# A nanobody against a Nocardioides ANTAR domain-containing protein

The target, an ANTAR domain-containing protein from Nocardioides: MSGTPPPPGGPAEPTDALRDEVAHLHEAVRSQRDIGMAIGLLSARYSCSTEQAWRTMLRVSQDSNTKVRTVARILVATHDGSADAADAAVLATFVDHLPPSGWPTGPWTEEDLAP

The starting nanobody: QLQLQESGPGLVKPSETLSLTCTVSGGSITTGFAFWSWIRQPPGKGLEWIGHIFGGLVTQYNPSLENRVTISVDTSKNQFSLKLSSVTAADTAVYYCAREILLGDGRLLIDYRGQGTLVTVSS

A model of the two together, with the target as the first chain:
Amino acid sequence: MSGTPPPPGGPAEPTDALRDEVAHLHEAVRSQRDIGMAIGLLSARYSCSTEQAWRTMLRVSQDSNTKVRTVARILVATHDGSADAADAAVLATFVDHLPPSGWPTGPWTEEDLAP
Amino acid sequence: QLQLQESGPGLVKPSETLSLTCTVSGGSITTGFAFWSWIRQPPGKGLEWIGHIFGGLVTQYNPSLENRVTISVDTSKNQFSLKLSSVTAADTAVYYCAREILLGDGRLLIDYRGQGTLVTVSS
């Protein structure tokens, strides 16, 4: 069983190094997909630019001390209805960063009571 | 089509806890970026927002009520609930459950609500 001797015949265990690199690439692809989905969800819901959505996610990441890819995963999971109780602190931080429309403290208008 | 229906006792004694449940049909309370809310209107007065829950986990309450209010969900029944403790006559109102959606300018707008249920606080 030879096939070609490993042409890069370099360091010991080159197959393990390649397997590790493939795993890292798969994680990177998944993280980018989650980030892209979260940006799209935020931009569509706020009618804001994708750059503004990205900056909001970065601020949530900073203020919750959580990696931005984890913020993205949590936002996507929330949209899909699968958010976890462990994610509550990140979601609270996200809600705090929504534009300051907040809850109304005065009377609602007829527009606010759509049928 | 999404429908919301309030249920619970129409009469509550002072100092007791007002407890209402909103049953949602025609849609899920667990998906989407929607806020599930309670609002009330005392007789002859404007509407007052009580609070809401987002993602089944994050609550925000009107600061004037936050010490007495709890909003929770029961995802298995597609319901969310209001508990308001230590009620007085001032809590007499028509109570509505609602869905709030986020508009593009950042405002929350009610797009669906129940028909309302009168709760009277009286001896």

The site is largely helical. Binder CDR1 lies against target L41, L42, R45 and H79, and CDR2 covers a nonpolar patch around target L91 and V95. CDR3 and the framework meet the target's tail, including W103, W108 and L113. Numbering is sequential along each chain and follows no antibody scheme. All structures and binding outcomes here are computed predictions, not experimental measurements.

Each variant is made from the current lead and compared with it, beginning with the starting nanobody. Only improvements are carried forward.

## CDR1 and the edge of CDR3

F33R replaces a CDR1 ring that nestles among target L41, L42, R45, L75, T78 and H79, while its backbone hydrogen-bonds to R45. Carrying F33R, the binder is predicted to bind less readily. The variant cannot be placed reliably, so its contacts are unknown. A positive charge is probably ill suited to a site lined by leucines and another arginine.

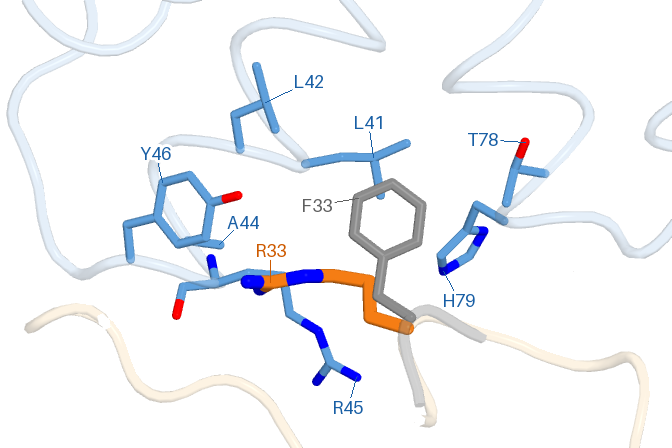
F33R laid onto the earlier pose, with the old side chain gray, the new one orange and target residues, including L41, R45 and H79, blue. Only one of the repeated predictions is pictured each time, with dashes for its possible hydrogen bonds; the text goes by what most predictions agree on, which may be fewer bonds.

T31S removes a methyl group from a CDR1 residue that grazes target H79, D80 and G81. Predicted binding stays about where it was. The serine rests against D80, and the methyl appears dispensable.

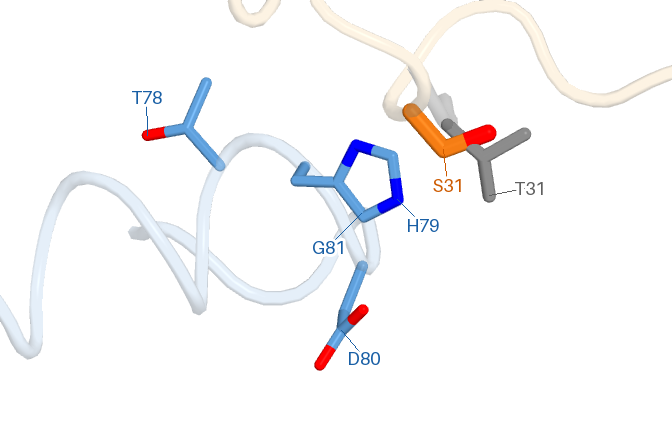
T31S beside target H79, D80 and G81.

In CDR3, L109S puts a small polar residue in place of a leucine that brushes target E111 and D112. With this mutation, the modelled complex remains about as stable as before. The serine makes no lasting contact, which suggests that the leucine contributes little.

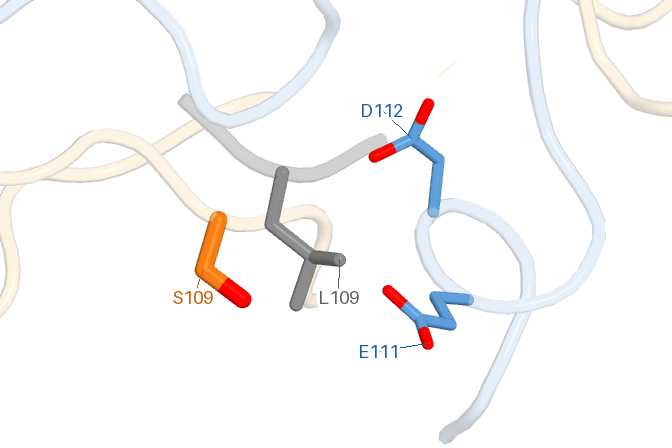
L109S with target E111 and D112.

F33V exchanges the ring between target L42, L75 and their neighbours for a small, branched hydrocarbon. Introducing it lowers the predicted affinity, and no dependable binding geometry emerges. Since both valine and arginine fall short, the site seems to need the size or flat shape of phenylalanine as well as its nonpolar character.

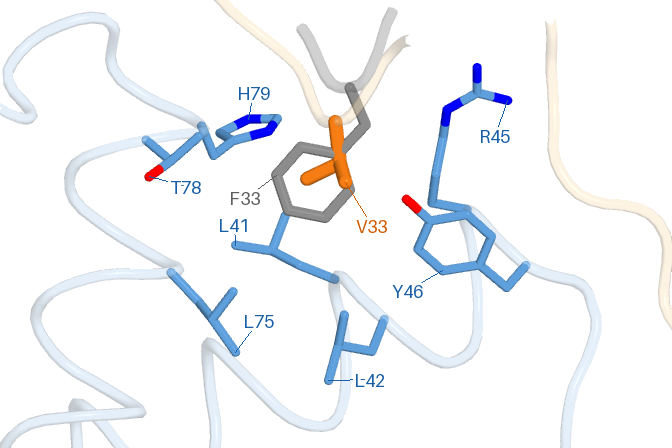
F33V among target L41, L42, R45, L75 and H79.

L103V shortens a CDR3 side chain in slight contact with target Y46. After the mutation, the computed affinity is about the same. Valine skims Y46 just as leucine does, so there is apparently little to lose.

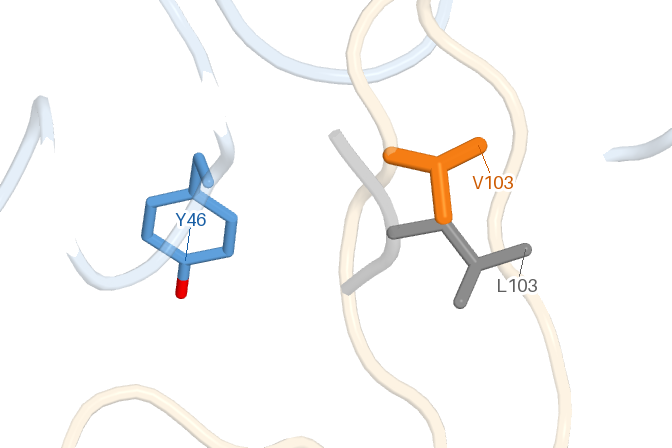
L103V near target Y46.

L102Q places an amide in CDR3 where leucine lies against target Y46 and L98. So modified, the binder is expected to bind much as before. Glutamine keeps the Y46 contact and gives up L98, implying that this position need not be hydrophobic.

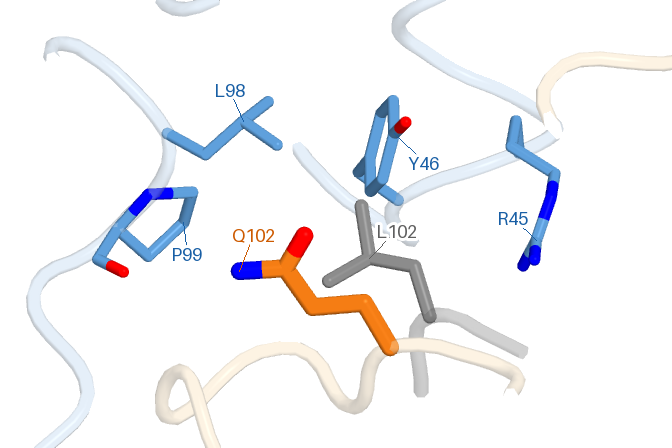
L102Q with target Y46, L98 and P99.

## The CDR2 face

V58T swaps a methyl for a hydroxyl on a binder valine seated against target L91, A92 and V95. Predicted binding goes down, and the variant's position on the target is uncertain. The two side chains are nearly identical in shape, so the likely cost is taking a hydroxyl out of water and pressing it against nonpolar side chains.

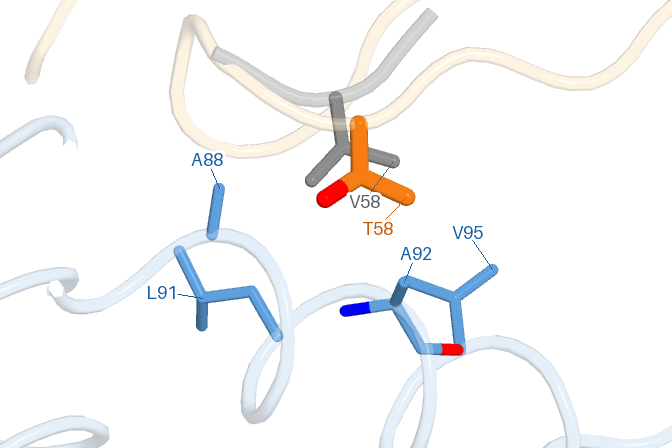
V58T facing target L91, A92 and V95.

Y61F removes the hydroxyl from a binder tyrosine that only just reaches target W103. The modelled complex holds about as well as before. Phenylalanine has no persistent contact, consistent with a peripheral role, and the starting nanobody remains the current lead.

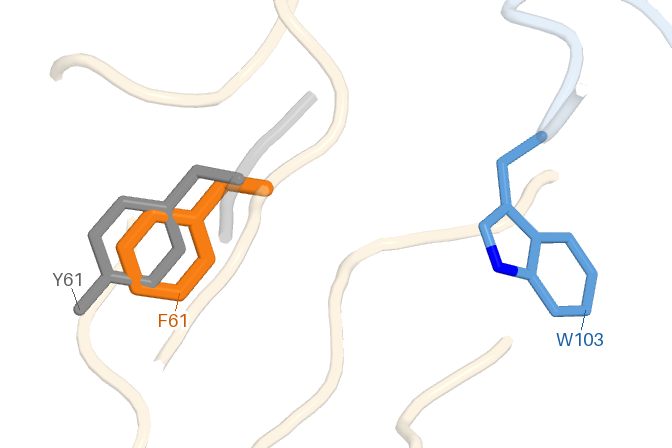
Y61F near target W103.

## CDR3 and the proline-rich loop

L102K substitutes a long, positively charged side chain for the binder leucine touching target Y46 and L98. Introducing it raises the predicted affinity, and this variant becomes the current lead. Lysine retains L98 as the binder shifts: binder L103 meets target S101, while binder W49 leaves target W103, P104 and W108. Lysine's hydrocarbon stem may preserve packing that glutamine cannot, but the contacts do not clearly explain its advantage over leucine.

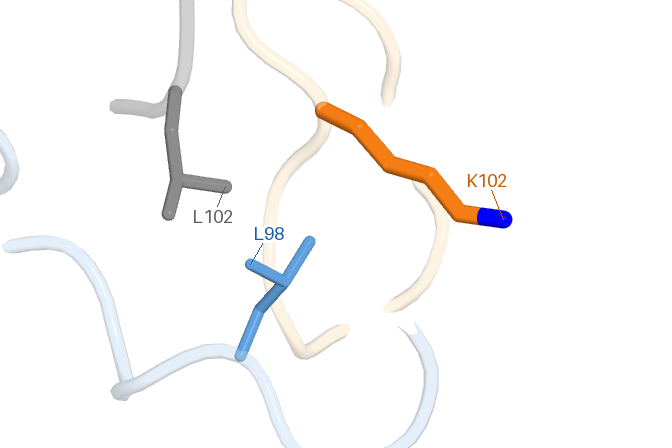
L102K beside target L98, with the old binder laid onto the new pose.

L108V trims a CDR3 leucine that lightly touches target W108 and T109. After this mutation, the predicted affinity is much higher, and V108 joins K102 in the current lead. The binder shifts again, setting the valine against target P99 and P107. Framework L47 and W49 now engage target W103, and W49 also reaches S101. Binder F33 loses its backbone hydrogen bond to target R45, and binder L103 leaves S101. The shorter side chain plausibly lets the target's loop settle against a wider area of the binder.

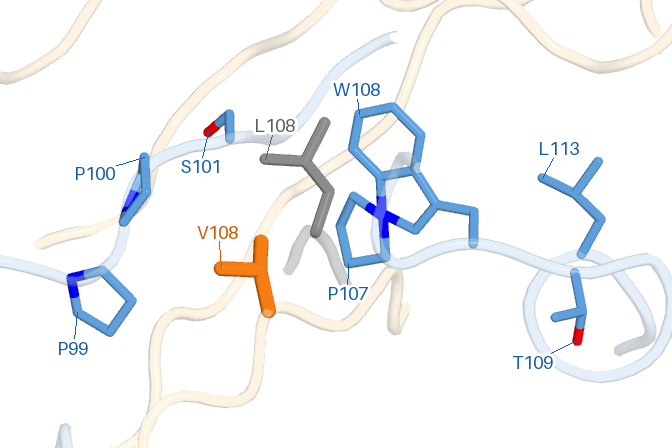
L108V with target P99, P107, W108 and T109.

## The rim of the interface

T31N puts an amide in place of the CDR1 threonine, which in the current lead rests on target D80. Bearing T31N, the binder is predicted to bind about as readily as before. Asparagine only skirts target H79, D80 and G81. As with serine, the choice among small polar residues seems to matter little.

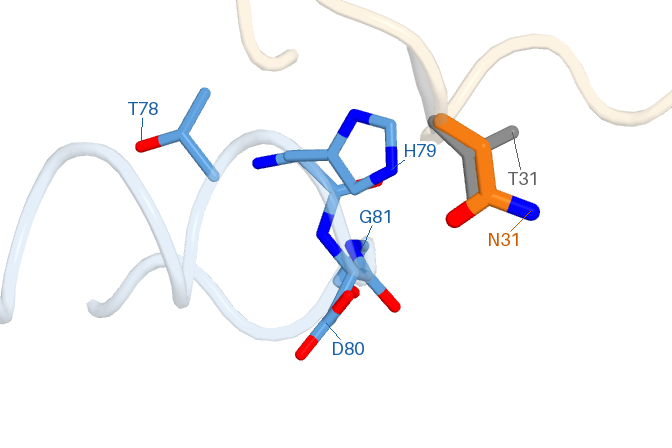
T31N beside target H79, D80 and G81.

R107W replaces a CDR3 arginine in glancing contact with target P99. Predicted binding falls sharply. Tryptophan lies on target G106 and P107, and binder L47 gains a backbone hydrogen bond to target W103. However, binder W49 and V108 lose their packing on target W103 and P107, respectively, and binder G104 loses its hydrogen bond to target Q52. The bulky ring may make its own contacts at the expense of better ones, and the lost charge could also matter.

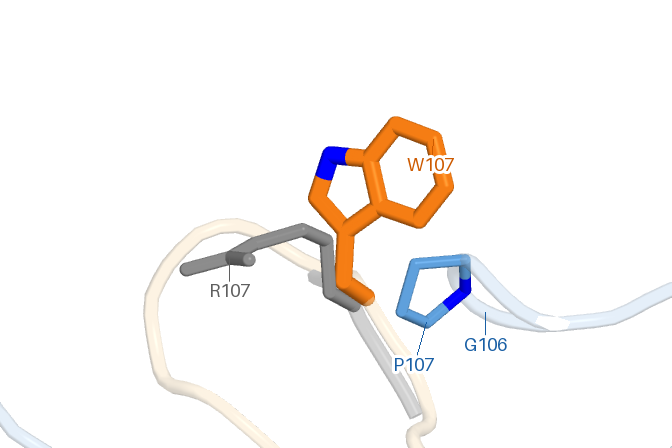
R107W with target G106 and P107.

## Around target R45, T78 and P99

A34D adds a carboxylate at a CDR1 position with no regular target contact. Owing to this mutation, the modelled complex strengthens, and D34 enters the current lead. The aspartate forms a salt bridge with target R45, a residue that also borders binder F33. This charge pairing probably outweighs the packing lost in CDR3, where E100, K102 and V108 part from target W108, Y46 and P107, respectively.

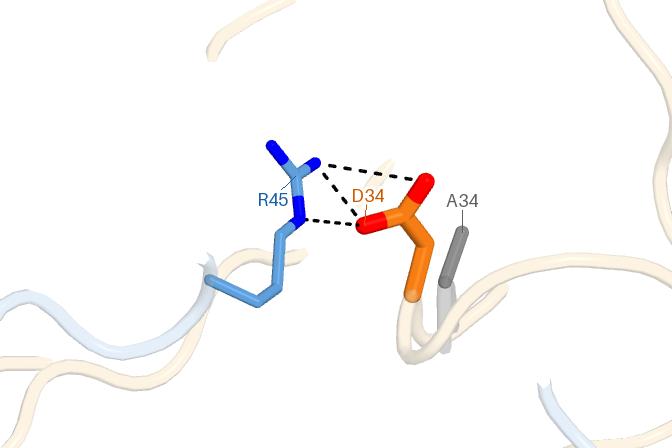
A34D beside target R45.

G55K gives a long side chain to a CDR2 glycine that scarcely meets target T78. Introducing it greatly lowers the predicted affinity. Lysine lies along T78 and hydrogen-bonds to its backbone, and binder K102 regains target Y46, but binder T31 and Q60 lose their packing on target D80 and V95. Glycine may allow a close approach or a backbone turn that lysine cannot.

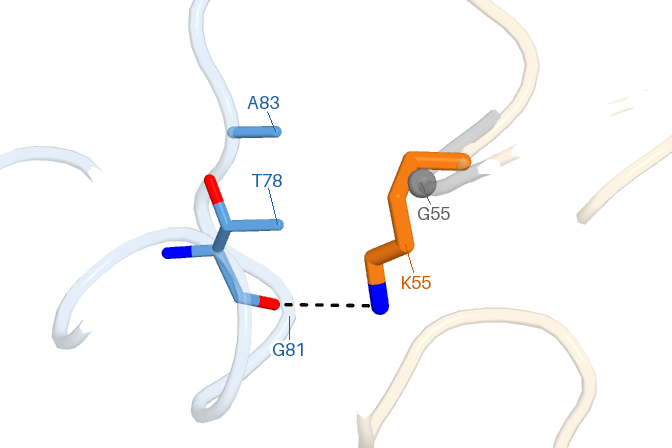
G55K with target T78, G81 and A83.

G106W builds a large ring onto a CDR3 glycine at the fringe of target P99. Afterwards, the computed affinity is essentially unchanged. Tryptophan spreads over target L98, P99 and P100. The contacts do not show why this extra packing brings no gain.

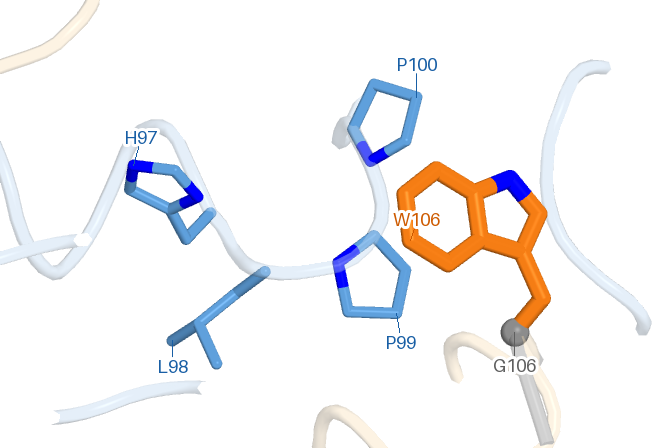
G106W alongside target L98, P99 and P100.

R99Y removes a CDR3 positive charge that sits close to the like charge of target R45. With tyrosine there, the binder is predicted to bind less readily. Y99 hydrogen-bonds to R45, while binder T31 slips off target D80. Relieving a repulsion ought to help, so the local contacts leave the result unexplained. The arginine may support the binder's own loops.

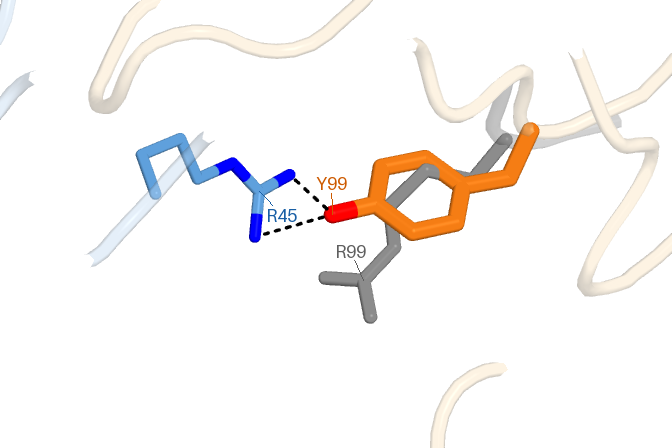
R99Y near target R45.

## The tips of CDR3 and CDR2

G104Y enlarges a CDR3 glycine whose backbone hydrogen-bonds to target Q52 and to the backbone of target Y46. Predicted binding stays roughly level. The bond to Y46 survives, and packing against target C48 and Q52 replaces the bond to Q52, apparently an even trade.

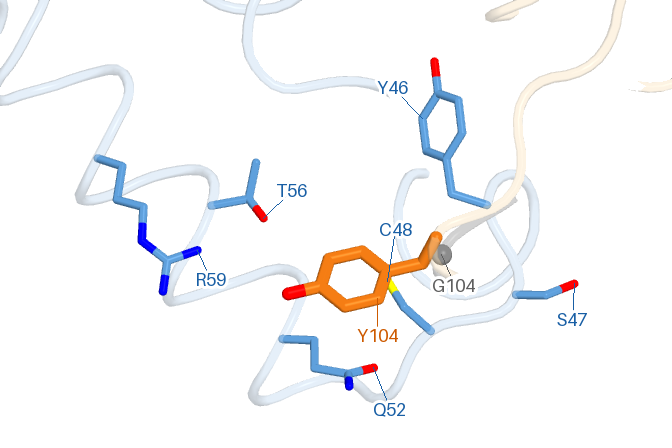
G104Y with target Y46, C48 and Q52.

L57R brings a charge to a CDR2 position where leucine leans on target A83 and D84. The modelled complex remains about equally stable. Arginine hydrogen-bonds to the A83 backbone and lies against target A85 and A88. The position is probably exposed enough to keep a charge hydrated.

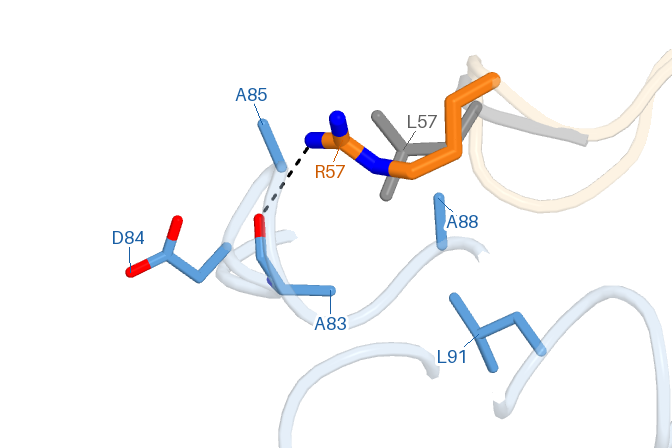
L57R beside target A83, D84, A85 and A88.

L57I moves the branch point of the same leucine next to target A83 and D84. Introducing it leaves the predicted affinity much as it was. Isoleucine keeps both contacts and adds target A88, while binder E100 regains target W108 and binder T31 loses target D80. Together with L57R, this points to a permissive position.

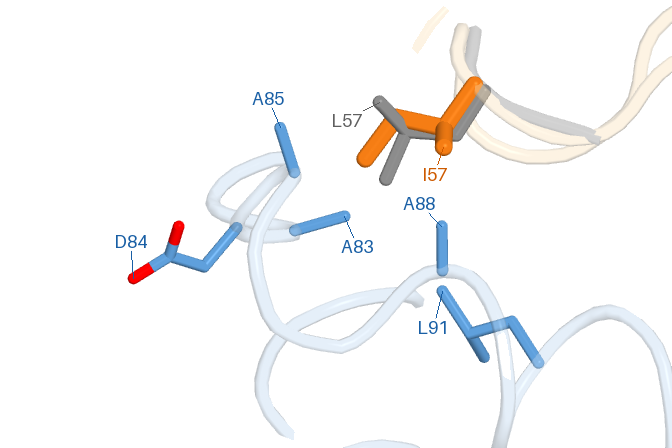
L57I beside target A83, D84 and A88.

## The whole interface

The best design carries A34D, L102K and L108V. It is predicted to bind far better than the starting nanobody, and its interface is modelled with confidence.

Its sequence: QLQLQESGPGLVKPSETLSLTCTVSGGSITTGFDFWSWIRQPPGKGLEWIGHIFGGLVTQYNPSLENRVTISVDTSKNQFSLKLSSVTAADTAVYYCAREIKLGDGRVLIDYRGQGTLVTVSS

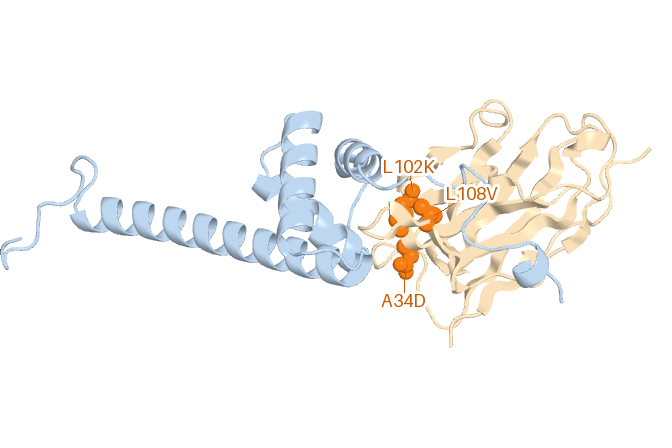
The final complex, with the target pale blue, the binder pale orange and the side chains of A34D, L102K and L108V as orange spheres.

On the target's helices, the predictions favor two nonpolar anchors: phenylalanine at binder position 33, among target L41, L42 and L75, and valine at 58, against target L91, A92 and V95. Beside the first, they favor aspartate at 34 to pair with target R45.

Along the proline-rich loop, they favor a compact valine at binder position 108, against target P99, and lysine at 102. In the final model that lysine lies on target L98 and P99 and hydrogen-bonds to S101 and the P99 backbone. Framework I39, L47 and W49 cover target W103, W108 and L113, although no variant tests them.

The predictions argue against arginine or a small side chain at binder position 33 and a hydroxyl at 58. They also disfavor lysine in place of G55 and the aromatic replacements tried for R99 and R107, even though each makes new contacts. Binder positions 31, 57, 61, 103, 104, 106 and 109 tolerate the mutations tried, but offer no predicted gain.